Engineer: A tyrosine on a helix of the BolA-like protein lies in the middle of the site, among arginines, an aspartate and a methionine. The binder is a nanobody, numbered sequentially rather than by an antibody scheme.

Target: MSEPNVGRTAPAFAPTAAELEAALRDALAPQSLHVSDDSHQHAGHAGAREGGHYSVHLVSERFDGLSRLARHRLVYDAVASWMPRGIHALALTTLTPTEAARSTP

Starting binder: QVQLAESGGGLVQPGGSLRLSCSASGGIEDIFIVGWYRQAPGKQRELVASIYSGSTTVTNYADSVKGRFTISRDNVEKRVYLEMNNLKPEDTAVYYCNANDFEKHYWGQGTQVTVSS

Predicted starting complex, target first:
């Protein structure tokens, strides 16, 4: 009997989606949050060995009045412990609730 | 496109020291993570040290360089440094500066560090 190789493609030092989600909820009190670990889409590339690949969709009132860069800074600070190592790529969607209400579902 | 330039590499005897410097044309102030990677012949590229400079500063070091190498960032001079002390032959590699805005990684051309008697 063989054990399947299940779970994440990302290196063990990379955060899980759940760990990222918890940090983002603590920091930004989002109205909506979805974190996807996209690392399997990057297996075999040099970057895959250097950290995880994630997509984050985040709706928070704390983004009100902030530029896209300023919103991204809030996200990066929320997960700062993994920034030097752990997160290789982080694709962000950062919206206010008003902006999210205008978006096509 | 951001272009990175490394300097400070060279030939040094074991136990010696070097200071690498990395600068960028265009928007490095918007790039939150800068790091140093190295690649020796026949080996995969590896992270040596990196620095995140947001509301807090967070650094990371490869286990093989902890206590010997120090990464620092000077936002006034817009440079990132790697101070390398107590150098060993196994530190011989091409060292690359990397900047990461989380959409793209930007790489310099590399600077050779050779530690040899």

Analyst: That is the target's Tyr76, which the binder reaches from all three CDR loops. The structures, and every verdict on whether binding rises, falls or holds, are computed rather than measured. Each candidate is compared with the reference, the best design so far.

Engineer: In CDR2, binder Tyr52 lies against target Tyr76, Ala80, Met83 and Pro84 and hydrogen-bonds to Asp77, while Thr59 grazes Pro84. Will Y52L+T59F let the binder engage the target more strongly?

Analyst: No, far less strongly in the prediction, and no reliable pose emerges. Leucine lacks tyrosine's ring and hydroxyl, but either change could be responsible.

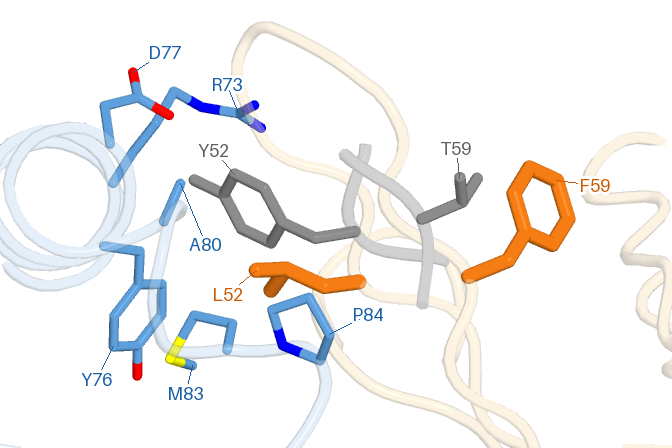
Y52L+T59F near target Tyr76, Asp77 and Pro84, with old side chains gray, new ones orange and target residues blue. Dashes in these pictures mark polar contacts in a single prediction; only those that persist from model to model count as bonds in the text.

Engineer: Does T59L alone, at that glancing contact with target Pro84, strengthen the binder's hold?

Analyst: No, predicted binding gets much weaker, again without a dependable pose. So light a contact doesn't explain the loss.

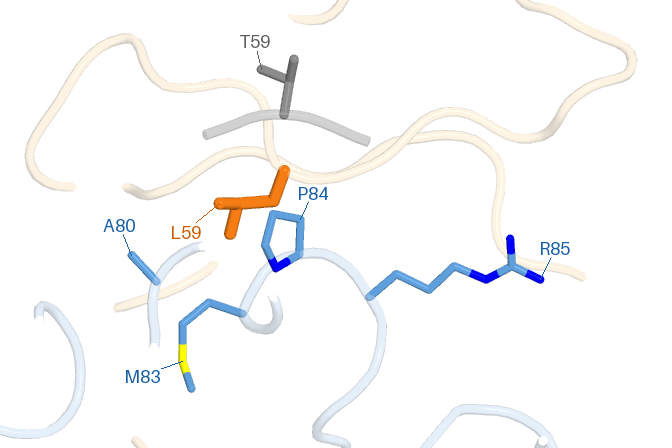
T59L laid onto the earlier pose, near target Pro84 and Arg85.

Engineer: Asp30 in CDR1 brushes target Leu69, and Asp101 in CDR3 brushes target Tyr76. Does D30S+D101S bring about stronger binding than the reference?

Analyst: Yes, stronger binding is predicted, and this becomes the reference. The serines keep the same faint contacts. Shedding charge beside hydrophobic residues may make burial cheaper, though neither change can be credited separately.

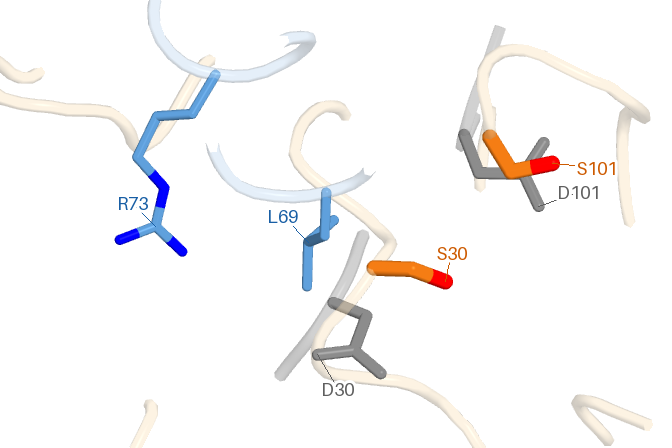
D30S+D101S with target Leu69 and Arg73.

Engineer: Ile33 in CDR1 rests on target Met83, and Val58 in CDR2 on Ala80 and Pro84. Is I33L+V58I an upgrade?

Analyst: Yes, a predicted upgrade, and both changes carry forward. Each keeps its partners, while binder Ser30 settles against Leu69 and the backbones of Ser101 and Phe102 bond to target Tyr76 and Leu90. The pair probably fits this nonpolar patch more snugly.

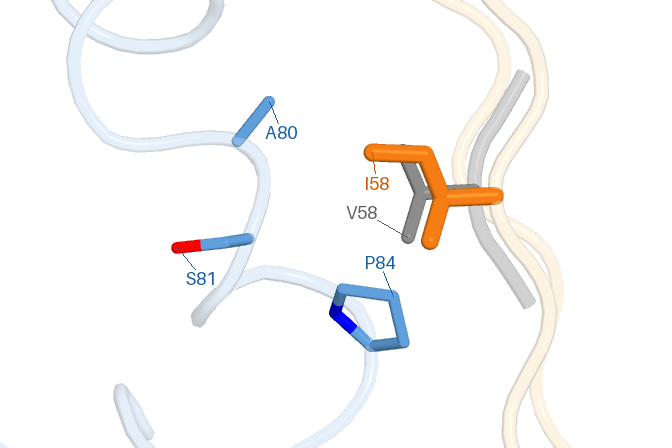
V58I with target Ala80, Ser81 and Pro84.

Engineer: Tyr52 still spans the target's Tyr76 to Pro84, and Ile58 covers Ala80 and Pro84. What happens to affinity with Y52R+I58F?

Analyst: Predicted affinity falls sharply, and the pose becomes uncertain. Arginine could in principle pair with Asp77, but is probably a poor substitute for a ring on that surface. Phe58 may share the blame.

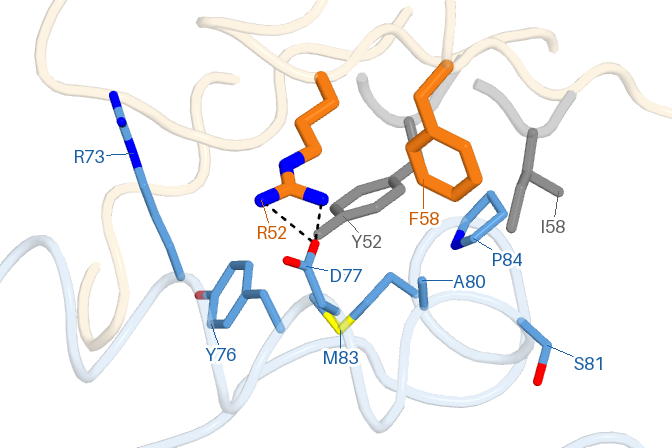
Y52R+I58F near target Tyr76, Asp77, Ala80 and Pro84.

Engineer: Gly54 in CDR2 hydrogen-bonds through its backbone to target Arg73. Will G54F make the binder engage more strongly?

Analyst: No, much less strongly by prediction, with no trustworthy pose. The loop may need glycine's small size or backbone freedom.

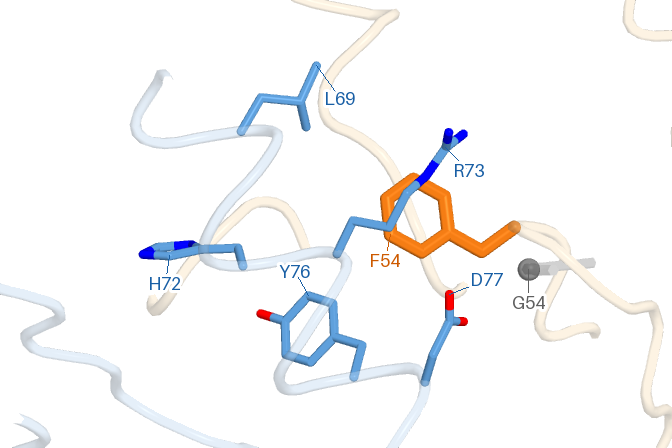
G54F near target Arg73, Tyr76 and Asp77.

Engineer: Does G54L+I58Y strengthen the hold, replacing that glycine at target Arg73 and the isoleucine over Ala80 and Pro84?

Analyst: No, computed binding gets far weaker. Leu54 meets Arg73 and Asp77, and Tyr58 extends to Ser81 and to Arg8 and Ala10 near the target's N-terminus. But binder Ser30 and Phe32 leave Leu69, and Tyr52 loses its bond to Asp77's backbone. The new contacts seem to come at the central site's expense.

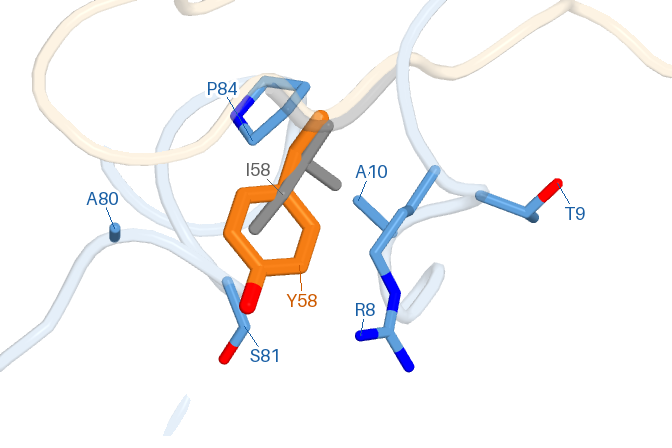
I58Y, with the old binder laid onto the new pose, near target Arg8, Ala10, Ala80 and Pro84.

Engineer: His105 in CDR3 lies against target His88 and hydrogen-bonds to its side chain and backbone. Does H105E bring about stronger binding?

Analyst: No, modelled binding weakens greatly. Glu105 finds no lasting partner, and binder Ser30 and Ser50 lose their packing against Leu69 and Pro84. Histidine's combination of ring contact and hydrogen bonding is probably what suits His88.

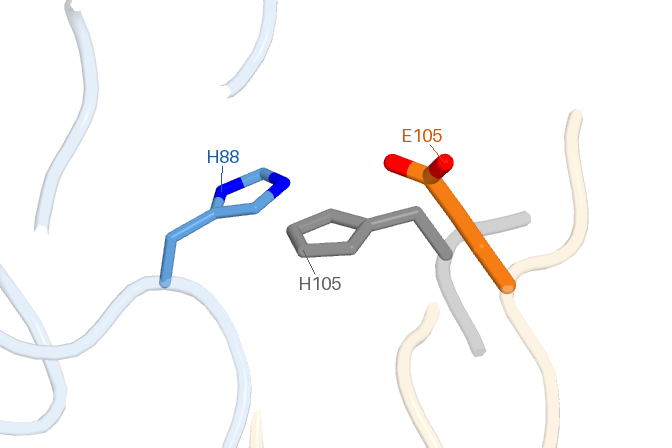
H105E with target His88.

Engineer: Phe32 in CDR1 contacts target Leu69, Arg73 and Tyr76, and Thr59 skims Pro84. Is F32I+T59E an upgrade?

Analyst: No, it's a predicted sideways move, so the reference stays. Ile32 keeps Arg73 and Tyr76 but not Leu69, Glu59 has no steady partner, and Ser101 loses its bond to Tyr76. A smaller hydrophobe may suffice at 32, unless the changes offset each other.

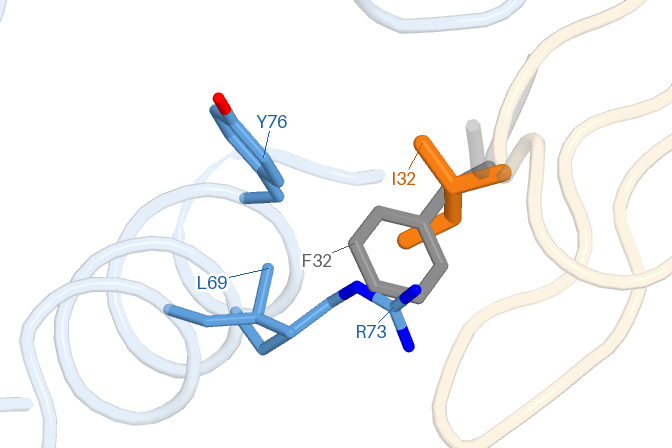
F32I with target Leu69, Arg73 and Tyr76.

Engineer: Asn100 in CDR3 hydrogen-bonds to the backbone of target His88. What happens to affinity with N100M?

Analyst: Predicted affinity rises, making this the reference. Met100 gives up that bond and lies against Tyr76, while binder Phe102 moves from Tyr76 to Arg68, Leu69 and His72. Ser30's packing and Ser101's bond go too. A flexible hydrophobe on the tyrosine ring, with CDR3 rearranged, apparently outweighs those losses.

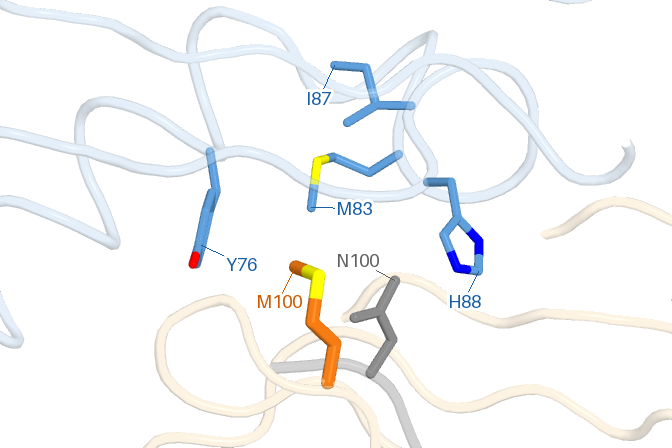
N100M with target Tyr76, Met83 and His88.

Engineer: In this reference, Gly54 only grazes target Asp77. Will G54F let the binder engage more strongly here?

Analyst: No, the prediction is for far weaker engagement. Phe54 reaches Arg73 and Asp77, but binder Ser55 loses its backbone bond to Asp77 and Glu103 its bond to target His72. The ring probably displaces the loop.

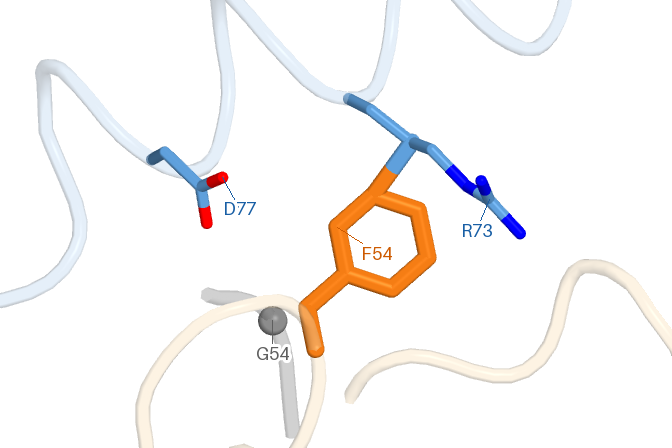
G54F with target Arg73 and Asp77.

Engineer: Glu29 in CDR1 makes only passing contact with target Leu69. Does E29W strengthen the hold?

Analyst: No, expected binding gets much weaker. Trp29 finds nothing steady to touch, and Glu103's bond to His72 disappears. The contacts leave so large a drop mostly unexplained.

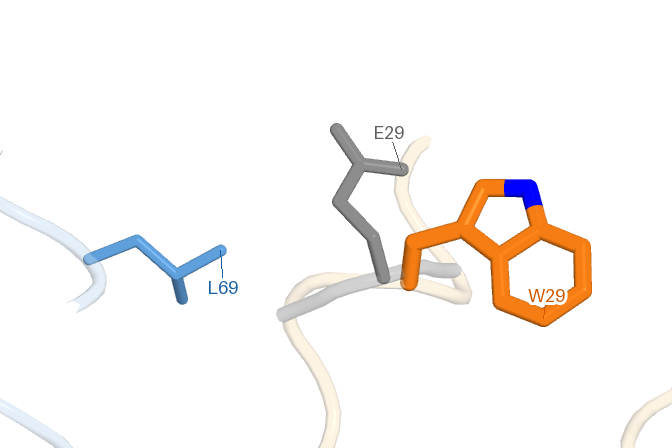
E29W with target Leu69.

Engineer: Does Y52H bring about stronger binding, given the tyrosine's bonds to target Asp77 and its packing from Tyr76 to Pro84?

Analyst: No, predicted binding weakens drastically, and no convincing pose remains. This change stands alone, so it suggests that a smaller polar ring cannot match tyrosine's coverage and reach.

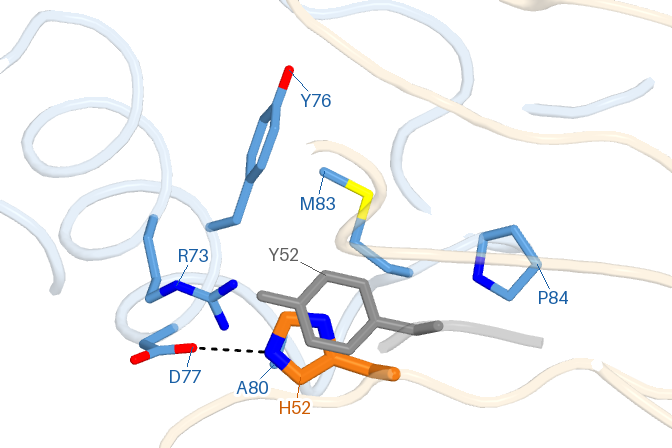
Y52H near target Tyr76, Asp77, Met83 and Pro84.

Engineer: Ser50 in CDR2 touches target Pro84 and bonds to its backbone, while Gly54 brushes Asp77. Is S50N+G54A an upgrade?

Analyst: No, it's a predicted downgrade. Asn50 keeps serine's contacts and Ala54 grazes Arg73 and Asp77, but Tyr52 leaves Pro84 and Ser55 loses its bonds to Asp77. Even modest added bulk may unsettle CDR2, though either change could be the cause.

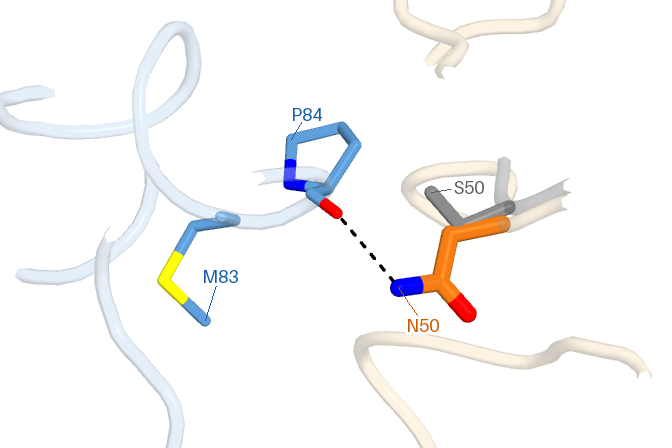
S50N with target Met83 and Pro84.

Engineer: With Phe32 against target Leu69, Arg73 and Tyr76, and Gly54 skimming Asp77, what does F32Y+G54F do to affinity?

Analyst: Computed affinity falls steeply. Tyr32 retains only Tyr76, Phe54 meets Arg73, and Ser55's backbone bond to Asp77 is lost. G54F is heavily penalized alone, so this says little about Tyr32.

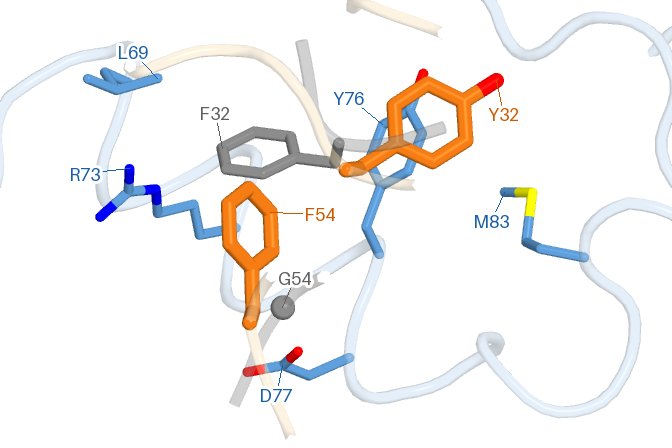
F32Y+G54F with target Leu69, Arg73, Tyr76 and Asp77.

Engineer: Will G54F+I58Y give stronger engagement, altering the light touch on target Asp77 and the packing over Ala80 and Pro84?

Analyst: No, far weaker engagement is predicted. Phe54 contacts Arg73 and Asp77, and Tyr58 adds Arg8 and Ser81, but binder Phe32 leaves Leu69 and Asn60 leaves Pro84. The added contacts evidently don't make up for replacing the glycine.

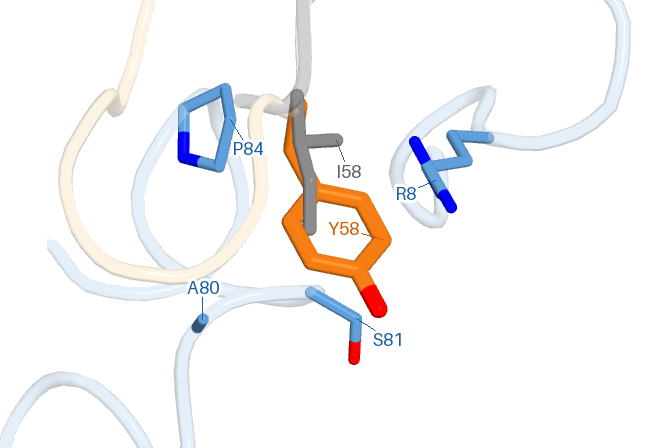
I58Y, with the old binder laid onto the new pose, near target Arg8, Ser81 and Pro84.

Engineer: Thr57 in CDR2 has no regular partner, and Ile58 sits on target Ala80 and Pro84. Does T57P+I58Y strengthen the hold?

Analyst: No, predicted binding gets weaker. Pro57 meets target Gly7, Tyr58 adds Arg8, Ala10 and Ser81, and the CDR2 backbone bonds to Arg8 and Ala10. That N-terminal stretch may be flexible and costly to pin down, but the contacts alone don't account for the decline.

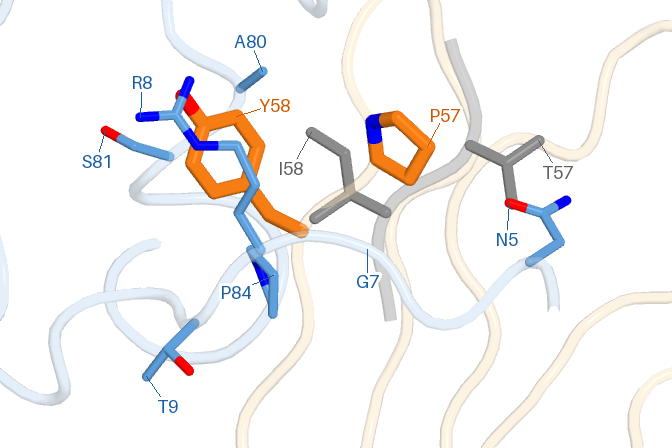
T57P+I58Y with target Gly7, Arg8, Ala80 and Pro84.

Engineer: Gly54 brushes target Asp77, and Ser55 bonds to it through both backbone and side chain. Does G54K+S55A bring about stronger binding?

Analyst: No, modelled binding weakens severely. Lys54 lies against Ala80 instead of pairing with Asp77, Ala55 loses steady contact, and Glu103 lets go of His72. Losing the glycine and the hydroxyl could both matter.

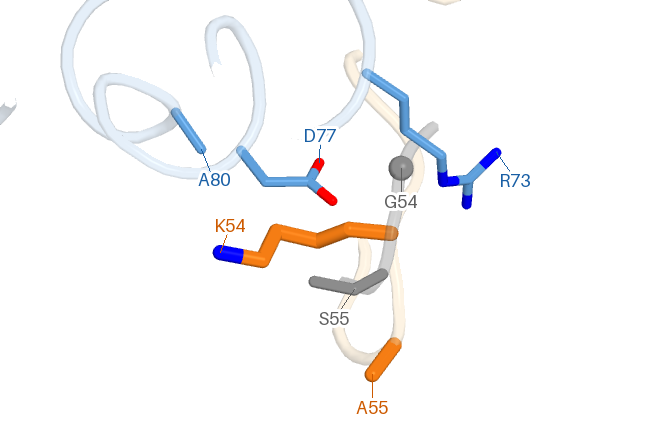
G54K+S55A with target Arg73, Asp77 and Ala80.

Engineer: Leu33 rests on target Met83. Glu103 in CDR3 bonds to target His72 and the Leu92 backbone, and lies along Leu90 and Ala91. Is L33F+E103D an upgrade?

Analyst: No, it's a large predicted downgrade. Asp103 keeps only Ala91, probably being too short to bridge helix and strand. Phe33 shifts to Pro84 and may crowd its neighbors, since Tyr52 loses Met83 and Pro84 and Ser50 loses its hydrogen bond. Their shares can't be separated.

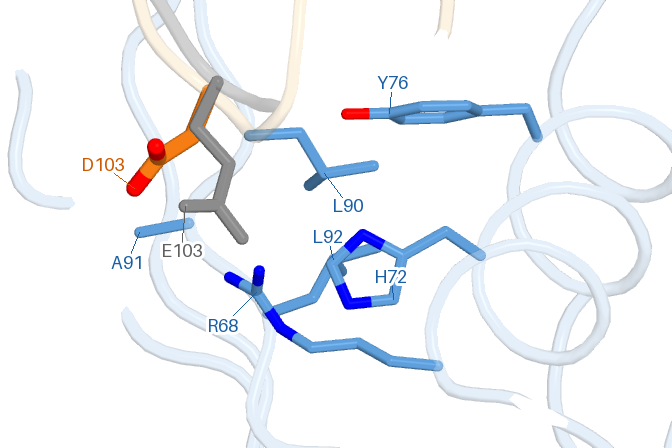
E103D with target His72, Leu90, Ala91 and Leu92.

Engineer: Which design comes out best?

Analyst: The one carrying D30S+I33L+V58I+N100M+D101S. It is predicted to bind far better than the start, with a confidently modelled interface.

Final binder: QVQLAESGGGLVQPGGSLRLSCSASGGIESIFLVGWYRQAPGKQRELVASIYSGSTTITNYADSVKGRFTISRDNVEKRVYLEMNNLKPEDTAVYYCNAMSFEKHYWGQGTQVTVSS

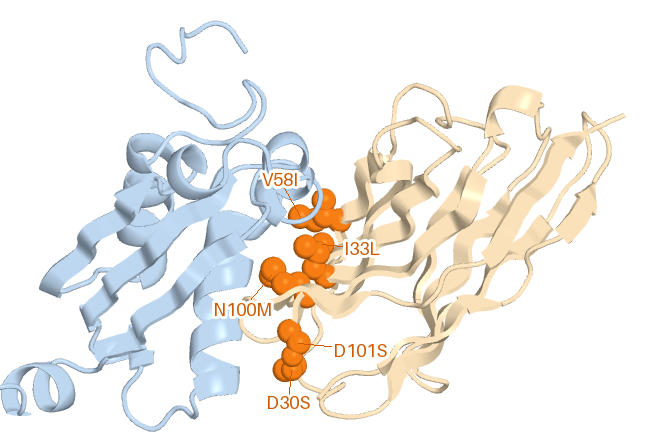
The final complex, with the target pale blue, the binder pale orange and side chains that differ from the start as orange spheres.

Engineer: What does this target want from a binder?

Analyst: The predictions favor hydrophobic cover for the target's Tyr76, Ala80, Met83 and Pro84, edged with hydrogen bonds. In the binder, that means tyrosine at 52, methionine at 100, and aliphatic side chains at 33 and 58, with Phe32 and Phe102 covering the region around target Leu69. They favor Ser55 toward Asp77, Ser50 toward Pro84, His105 against His88, and glutamate's reach at 103 toward His72 and Leu92. Serines are preferred to aspartates at 30 and 101, judged as a pair. Framework Tyr37, Gln44 and Arg45 also meet target Arg49 and Glu50, though no candidate changes them.

They disfavor replacing Tyr52, Gly54 or His105, and placing tryptophan at 29 or leucine at 59. Every candidate with an aromatic at 58 also fares worse, though always alongside another change. Extra contacts with the target's N-terminus bring no predicted gain in these designs, so preserving the central site comes first.